Interface mutations in a nanobody designed against an endolysin

An aspartate on a surface loop of the target endolysin placed a negative charge beside an otherwise largely hydrophobic patch. A nanobody was modelled against this site. No experiment was performed, and all structures and effects on binding were computational predictions.

Target sequence: MNEDRVYIVVRDEAPEYMVPTLVAHSILGADMAMVLLGQDRAVPSTDLPSRPYMHAAAKTAIKWVEWKQWSFRKIVVRVSDKEYNKIKQIPFVYEGYEKTICNGEGSCLVVPPLSKEETPNVLKFAKLWRPM

Starting nanobody: EVQLVESGGGLVQPGGSLRLSCAASGFTINYFYMSWVRQAPGKGLEWIGRIHFQAGPEYNPSLKSLVTISRDNSKNTLYLQMNSLRAEDTATYYCARHFGAVTGPLTEENLLTFYWGQGTTVTVSS

Backbone model:
Amino acid sequence: MNEDRVYIVVRDEAPEYMVPTLVAHSILGADMAMVLLGQDRAVPSTDLPSRPYMHAAAKTAIKWVEWKQWSFRKIVVRVSDKEYNKIKQIPFVYEGYEKTICNGEGSCLVVPPLSKEETPNVLKFAKLWRPM
Amino acid sequence: EVQLVESGGGLVQPGGSLRLSCAASGFTINYFYMSWVRQAPGKGLEWIGRIHFQAGPEYNPSLKSLVTISRDNSKNTLYLQMNSLRAEDTATYYCARHFGAVTGPLTEENLLTFYWGQGTTVTVSS
């Protein structure tokens, strides 16, 4: 039933030998962040626009739990800097870092679960990562 | 559970300095971007800067010379140091936890991921 996929997006310039470690580090960080997102209970009373956050956060956390429970599908892709910067604008994308590569900039993204219909073309047609 | 509590606001004279604190609980600040944002009376949100555990601070270019963002991981606390304060710096100052790298004007997409503190008010007046 649930066939959602989590895209793990590696920056093209990241050294191949680092990719397994980047992926492992980033998925663990993303999972911790998603667990915390699901624990958000109330937004403080302010004049700020807080209602959209609670809805979007709850939806994302639920999708993460359902993905972990049923689909568990992960796809690792390698993308150009241009594609990377476009993908990182997707809400609730987790960004992983490694100081020794990519001038210390982010080098791996974990995209919240997407159905086939929800998947933007930049991800759908991205080059699959393959070990050398 | 998750809380962000800003403190250190108050009345300060023009030319003065002030350090704001943002104490986080219910999560470690390491997994998220943390930003400072301010809102002057009757104005929109202005992004001040952000910090991440593995990435150095980045600032709004128009404020870069006036502010410094730092953190103390042992206290799970974020700081905003402001110098040479002017009347136009009067605002409510918020810290926020968010996903993704904000590198310019705040967008609706960025704001969807922001978890806000309650804010602390700074008044710059003689």

Numbering was sequential along each chain and followed no antibody scheme. At the start, binder Arg97 formed a salt bridge with that aspartate, target Asp40, and a hydrogen bond to target Tyr53. Binder Phe99, also in CDR3, rested against target Ala33, Phe92, Val93 and Tyr94. All mutations were in the binder, and each variant was made from and compared with the template, the best design up to that point.

(1) Gln54Trp + Thr113Met + Phe114Leu lowered predicted affinity. In the template, Gln54 of CDR2 lay against target Tyr97, while in CDR3 Thr113 met target Pro91 and Phe92 and Phe114 grazed target Tyr53. The variant could not be placed reliably, so crowding by tryptophan or methionine remained a conjecture.

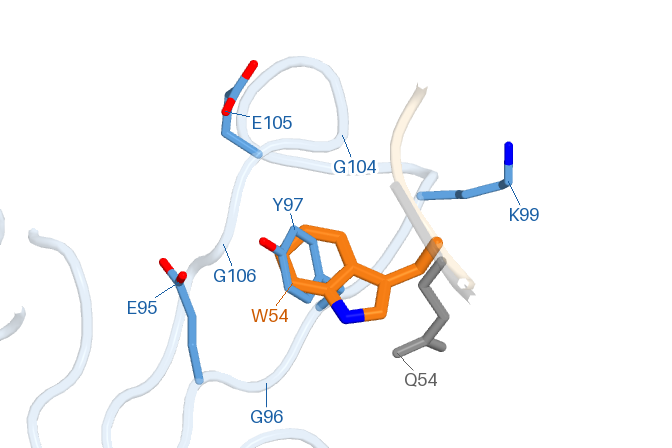
Gln54Trp overlaid on the template pose near target Tyr97 and Glu105, with the old side chain gray, the new one orange and target residues blue. These views use one predicted model apiece and draw its polar contacts as dashes; the text goes by what most predictions agree on, which may be fewer bonds.

(2) Tyr31Leu + Tyr115Lys left predicted affinity about unchanged and was not retained. In CDR1, Tyr31 had contacted target Gly29 and Met32, whereas leucine only brushed the latter. In CDR3, Lys115 lost a hydrogen bond to the target Ala42 backbone but still lay against target Asp40 and Tyr53, suggesting that its long chain could stand in for the ring.

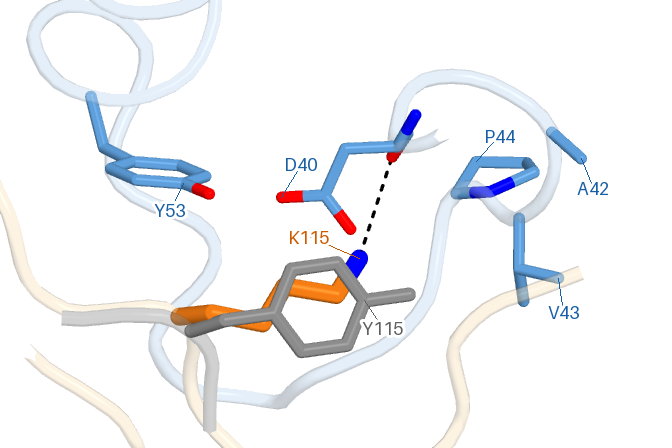
Tyr115Lys beside target Asp40, Ala42 and Tyr53.

(3) With Arg97Gln + Glu109Arg + Tyr115Val, the modelled interaction got weaker. No dependable pose emerged. Neutral glutamine could not reproduce the salt bridge to target Asp40, and valine lacked tyrosine's reach, so either may have contributed. Binder Glu109 had only skimmed target Gln89 and Pro91.

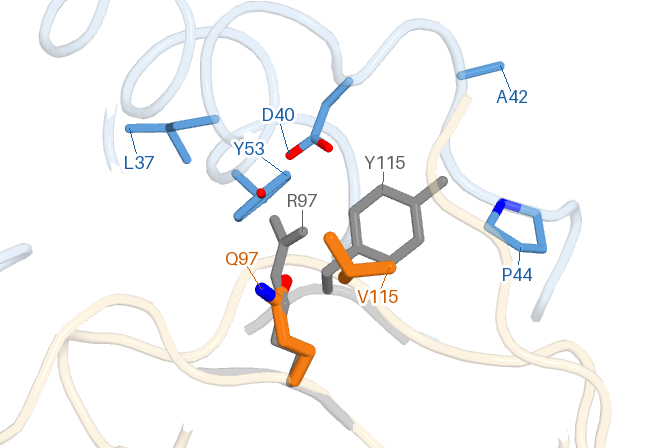
Tyr115Val + Arg97Gln overlaid on the template pose near target Asp40 and Tyr53.

(4) Predicted affinity fell with Phe99Asp + Tyr115Asn, and the binding geometry was uncertain. Two aromatic contacts gave way to short polar groups. Aspartate probably suited the nonpolar surface of target Ala33 and Phe92 poorly, since stripping water from a charge is costly.

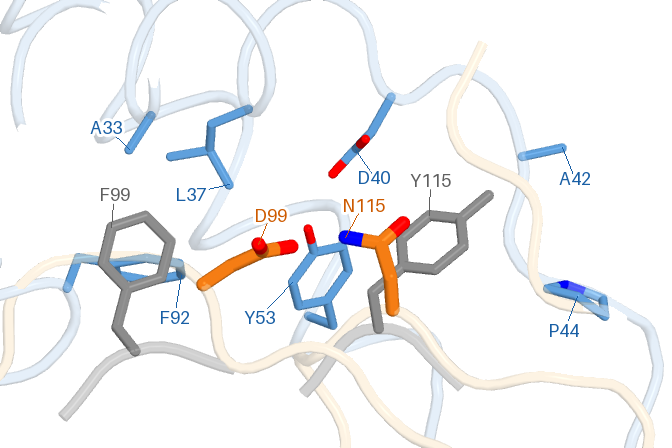
Phe99Asp + Tyr115Asn overlaid on the template pose near target Ala33, Asp40, Tyr53 and Phe92.

(5) Gly100Ala + Asn110Gln raised predicted affinity greatly, and this variant became the template. Both sites lay in CDR3. Gly100 had scarcely reached target Val93, whereas alanine settled against target Lys88. The longer Gln110 turned a marginal contact with target Gln89 into a hydrogen bond. The backbones of binder Phe99 and Ala101 gained hydrogen bonds to target Glu95, although CDR1 lost contacts with target Gly29 and Tyr97. Alanine, being less flexible than glycine, may have steadied the loop against the target strand.

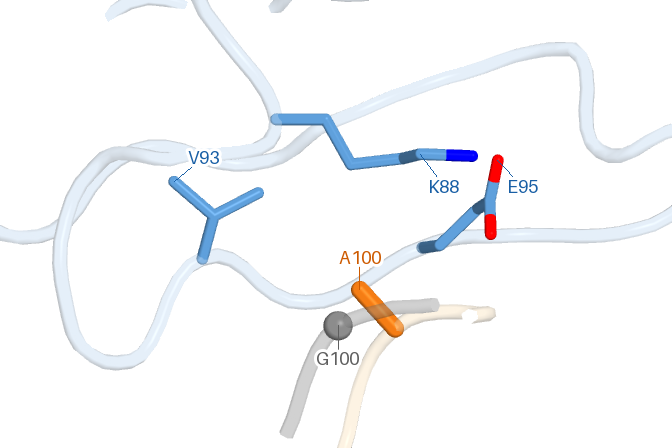
Gly100Ala beside target Lys88, Val93 and Glu95.

(6) The modelled interaction got stronger with Asn30Ser + Phe53Pro + Thr113Ser, and all three were carried forward. Ser113 kept threonine's contacts with target Pro91 and Phe92, Pro53 in CDR2 grazed target Tyr97, and position 30 in CDR1 still made no lasting contact. Binder Arg50 gained a salt bridge to target Glu105, and binder Glu109 and Gln110 settled onto target Pro91 and Gln89, while binder Ala55 left target Tyr97. The benefit therefore appeared indirect, perhaps arising from loop shape.

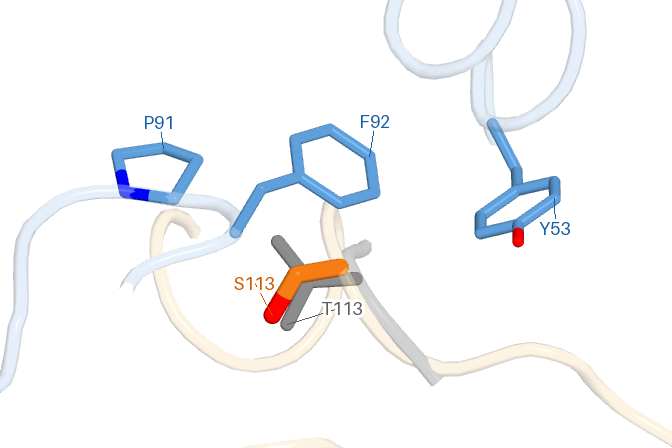
Thr113Ser beside target Tyr53, Pro91 and Phe92.

(7) His52Asn + Ala100Gly was expected to be a much weaker binder. It removed a CDR2 ring that had rested on target Tyr97 and the methyl group beside target Lys88. Without a reliable pose, the two effects could not be told apart.

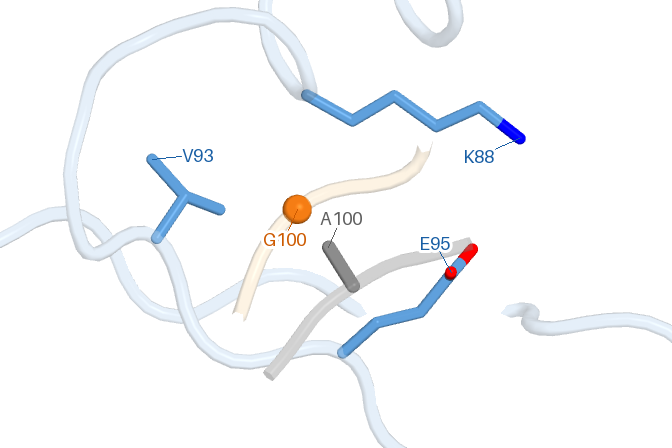
Ala100Gly beside target Lys88, Val93 and Glu95.

(8) Predicted affinity was lower for Phe99Met + Ala101Glu + Gln110Thr. Met99 preserved most of the ring's contacts but missed target Leu37. Glu101 added contact with target Lys88, and Thr110 hydrogen-bonded to target Gln89. Poorer hydrophobic filling and loss of the salt bridge to target Glu105 may have outweighed these gains.

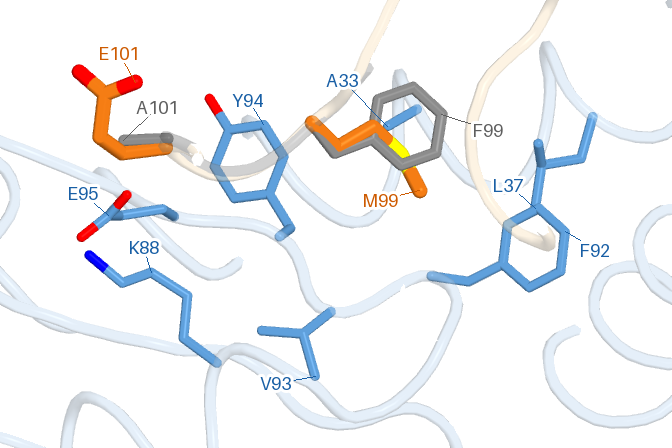
Phe99Met + Ala101Glu beside target Leu37, Lys88, Phe92 and Glu95.

(9) Phe99Leu + Ser113Tyr + Tyr115Gln made predicted affinity fall steeply, leaving no well-defined pose. Rings were removed from the hydrophobic patch and from beside target Asp40, Val43 and Tyr53, while another was added where serine had fitted against target Pro91 and Phe92. Both gaps and crowding were plausible.

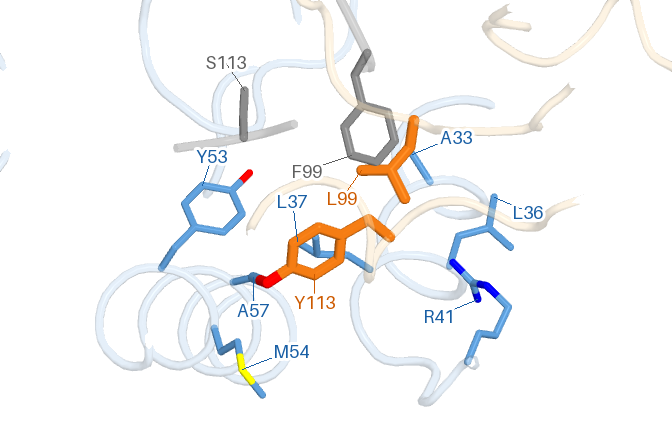
Phe99Leu + Ser113Tyr with target Ala33, Leu36, Leu37 and Tyr53.

(10) Ala100Gly + Ser113Thr, which restored two starting residues, gave a far weaker modelled interaction. Thr113 kept serine's partners, but Gly100 only brushed target Lys88 and Val93, and binder Val2, Phe32 and Leu45 each lost a contact. This pointed toward position 100 without isolating it.

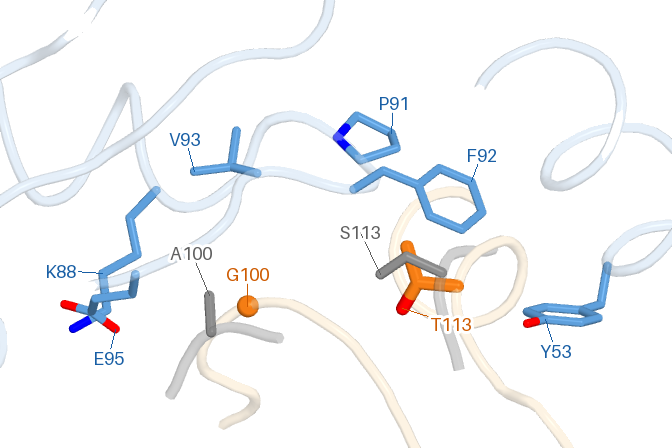
Ser113Thr + Ala100Gly beside target Lys88, Pro91, Phe92 and Val93.

(11) Predicted affinity was much lower with Phe32Leu + Ala55Gly + Ala100Gly. Phe32 in CDR1 had spanned Met32, Ala33 and Leu36 on a target helix, and leucine reached only the last. Binder position 55 made no steady contact either way. Gly100 lost target Lys88, the pose shifted and the salt bridge to target Glu105 broke, consistent with two loops loosening together.

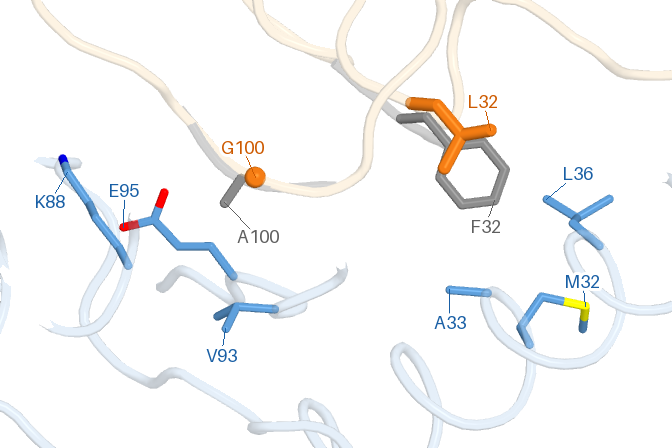
Phe32Leu + Ala100Gly beside target Met32, Ala33, Leu36 and Lys88.

(12) Ser30Gly + Leu112Glu weakened the modelled interaction greatly. Position 30 stayed off the interface. Leu112 in CDR3 had lain among target Pro52, Ala56 and Pro91, whereas glutamate retained only Pro91, probably because this nonpolar surface offered its charge no partner. Contacts with target Met32, Lys88 and Glu105 were also lost.

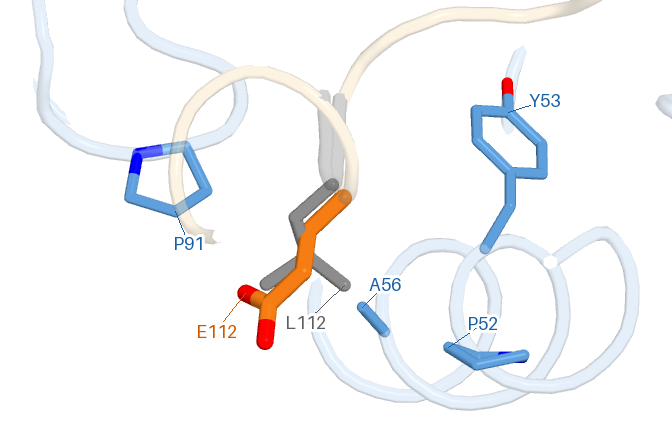
Leu112Glu beside target Pro52, Ala56 and Pro91.

(13) For Tyr31Phe + Ser113His, predicted affinity fell sharply. Phe31 still met target Met32, and His113 still met target Pro91 and Phe92. However, binder Glu109 and Gln110 lost their packing with target Pro91 and Gln89, suggesting that the bulkier histidine displaced this stretch of CDR3.

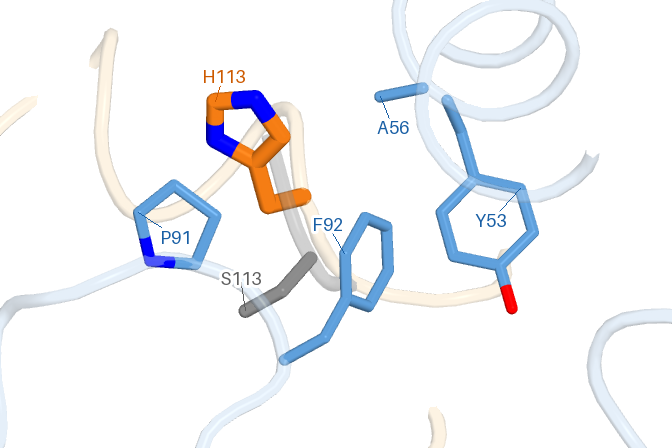
Ser113His beside target Tyr53, Pro91 and Phe92.

(14) Phe32Ile + Arg97Met + Leu112Ala was expected to bind far more weakly, and its placement was unresolved. The mutations removed the ring on the target helix, the charge paired with target Asp40 and most of the side chain between target Pro52 and Pro91. Any of these could have been responsible.

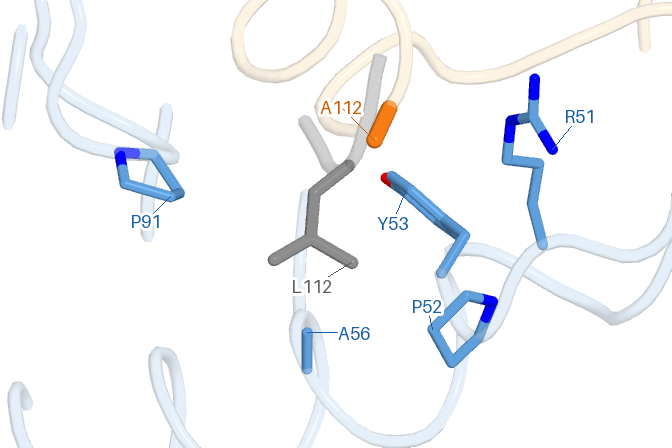
Leu112Ala overlaid on the template pose near target Pro52, Ala56 and Pro91.

(15) Tyr31Phe + Val102Ala had much lower predicted affinity. Phe31 kept target Met32, and Ala102 in CDR3 grazed target Gln89, where valine had made no lasting contact. Interactions with target Val93 and Tyr97 were gained, while binder Phe32, Leu45 and Arg50 lost target Met32, Pro49 and Glu105, respectively. Contacts at the mutated sites did not explain so large a decline.

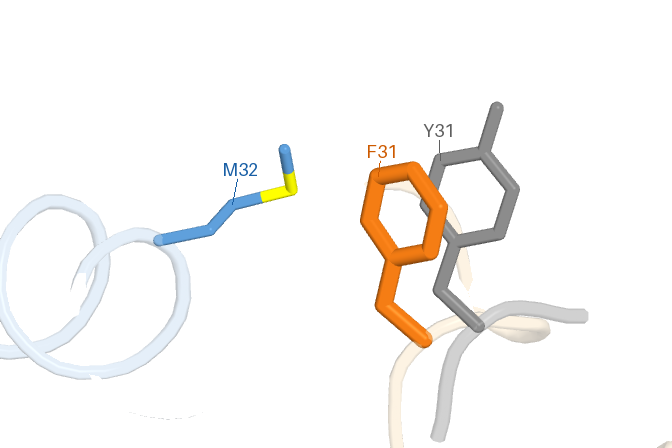
Tyr31Phe beside target Met32.

(16) The modelled interaction got much weaker with Ala100Gly + Thr107Leu + Phe114Met, all in CDR3. Gly100 exchanged contact with target Lys88 for a backbone hydrogen bond to target Val93. Leu107 lost a faint contact with target Gln89, and Met114 remained marginal at target Tyr53. Binder Ala101 and Thr103 picked up target Lys88 and Gln89, but binder Phe32 lost part of the helix and the salt bridge to target Glu105 disappeared. CDR3 may have rearranged at the other loops' expense.

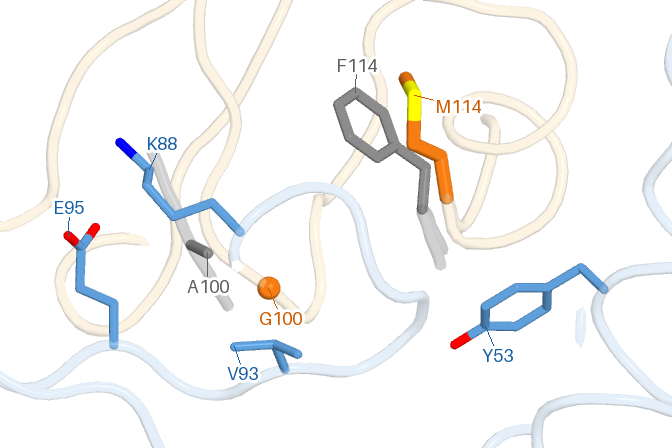
Ala100Gly + Phe114Met beside target Tyr53, Lys88 and Val93.

(17) Tyr33Met + Arg97Gln produced a large fall in predicted affinity, with no trustworthy pose. Tyr33 in CDR1 had hydrogen-bonded to target Glu95, and Arg97 had engaged target Leu36, Asp40 and Tyr53. Removing the hydroxyl and the positive charge probably left both acidic residues less well partnered.

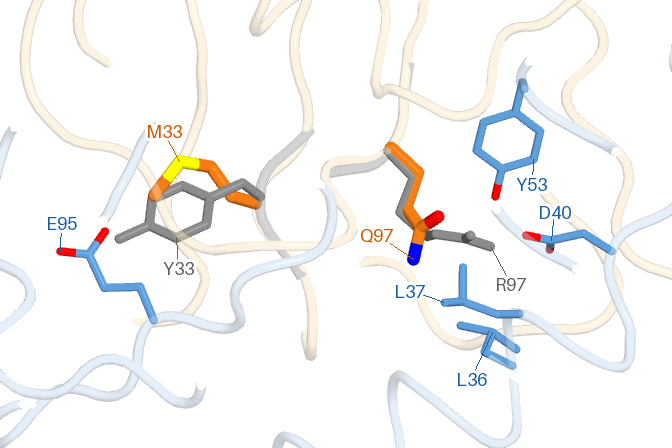
Arg97Gln + Tyr33Met overlaid on the template pose near target Asp40, Tyr53 and Glu95.

The best design overall was variant 6, which carried Asn30Ser + Phe53Pro + Gly100Ala + Asn110Gln + Thr113Ser. Its interface was modelled with confidence, and its predicted affinity was far higher than that of the starting nanobody.

Final nanobody: EVQLVESGGGLVQPGGSLRLSCAASGFTISYFYMSWVRQAPGKGLEWIGRIHPQAGPEYNPSLKSLVTISRDNSKNTLYLQMNSLRAEDTATYYCARHFAAVTGPLTEEQLLSFYWGQGTTVTVSS

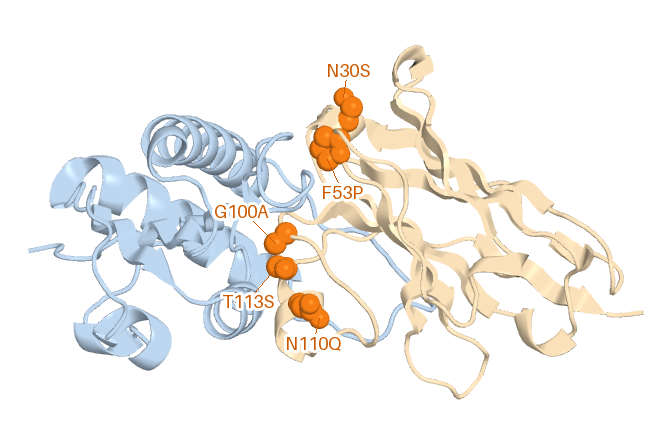
The final complex, with the target pale blue, the binder pale orange and side chains that differ from the start as orange spheres.

Because mutations were always combined, preferences at single positions remained inferences. The predictions favored an interface led by CDR3: arginine at 97 for target Asp40, phenylalanine at 99 for the hydrophobic patch, and leucine at 112 between target Pro52 and Pro91. They also favored alanine at 100 beside target Lys88, with the flanking backbone bonded to target Glu95, glutamine at 110 for target Gln89, and a small residue at 113. Tyrosine at 115 covered target Asp40 and Tyr53, although lysine appeared tolerable. Binder Phe32, Tyr33, Arg50 and His52 added support at the target helix, Glu95, Glu105 and Tyr97, respectively. The predictions argued against glycine at 100, a neutral residue at 97, acidic residues at 99 or 112, bulk at 113, and loss of the rings at 32 and 99.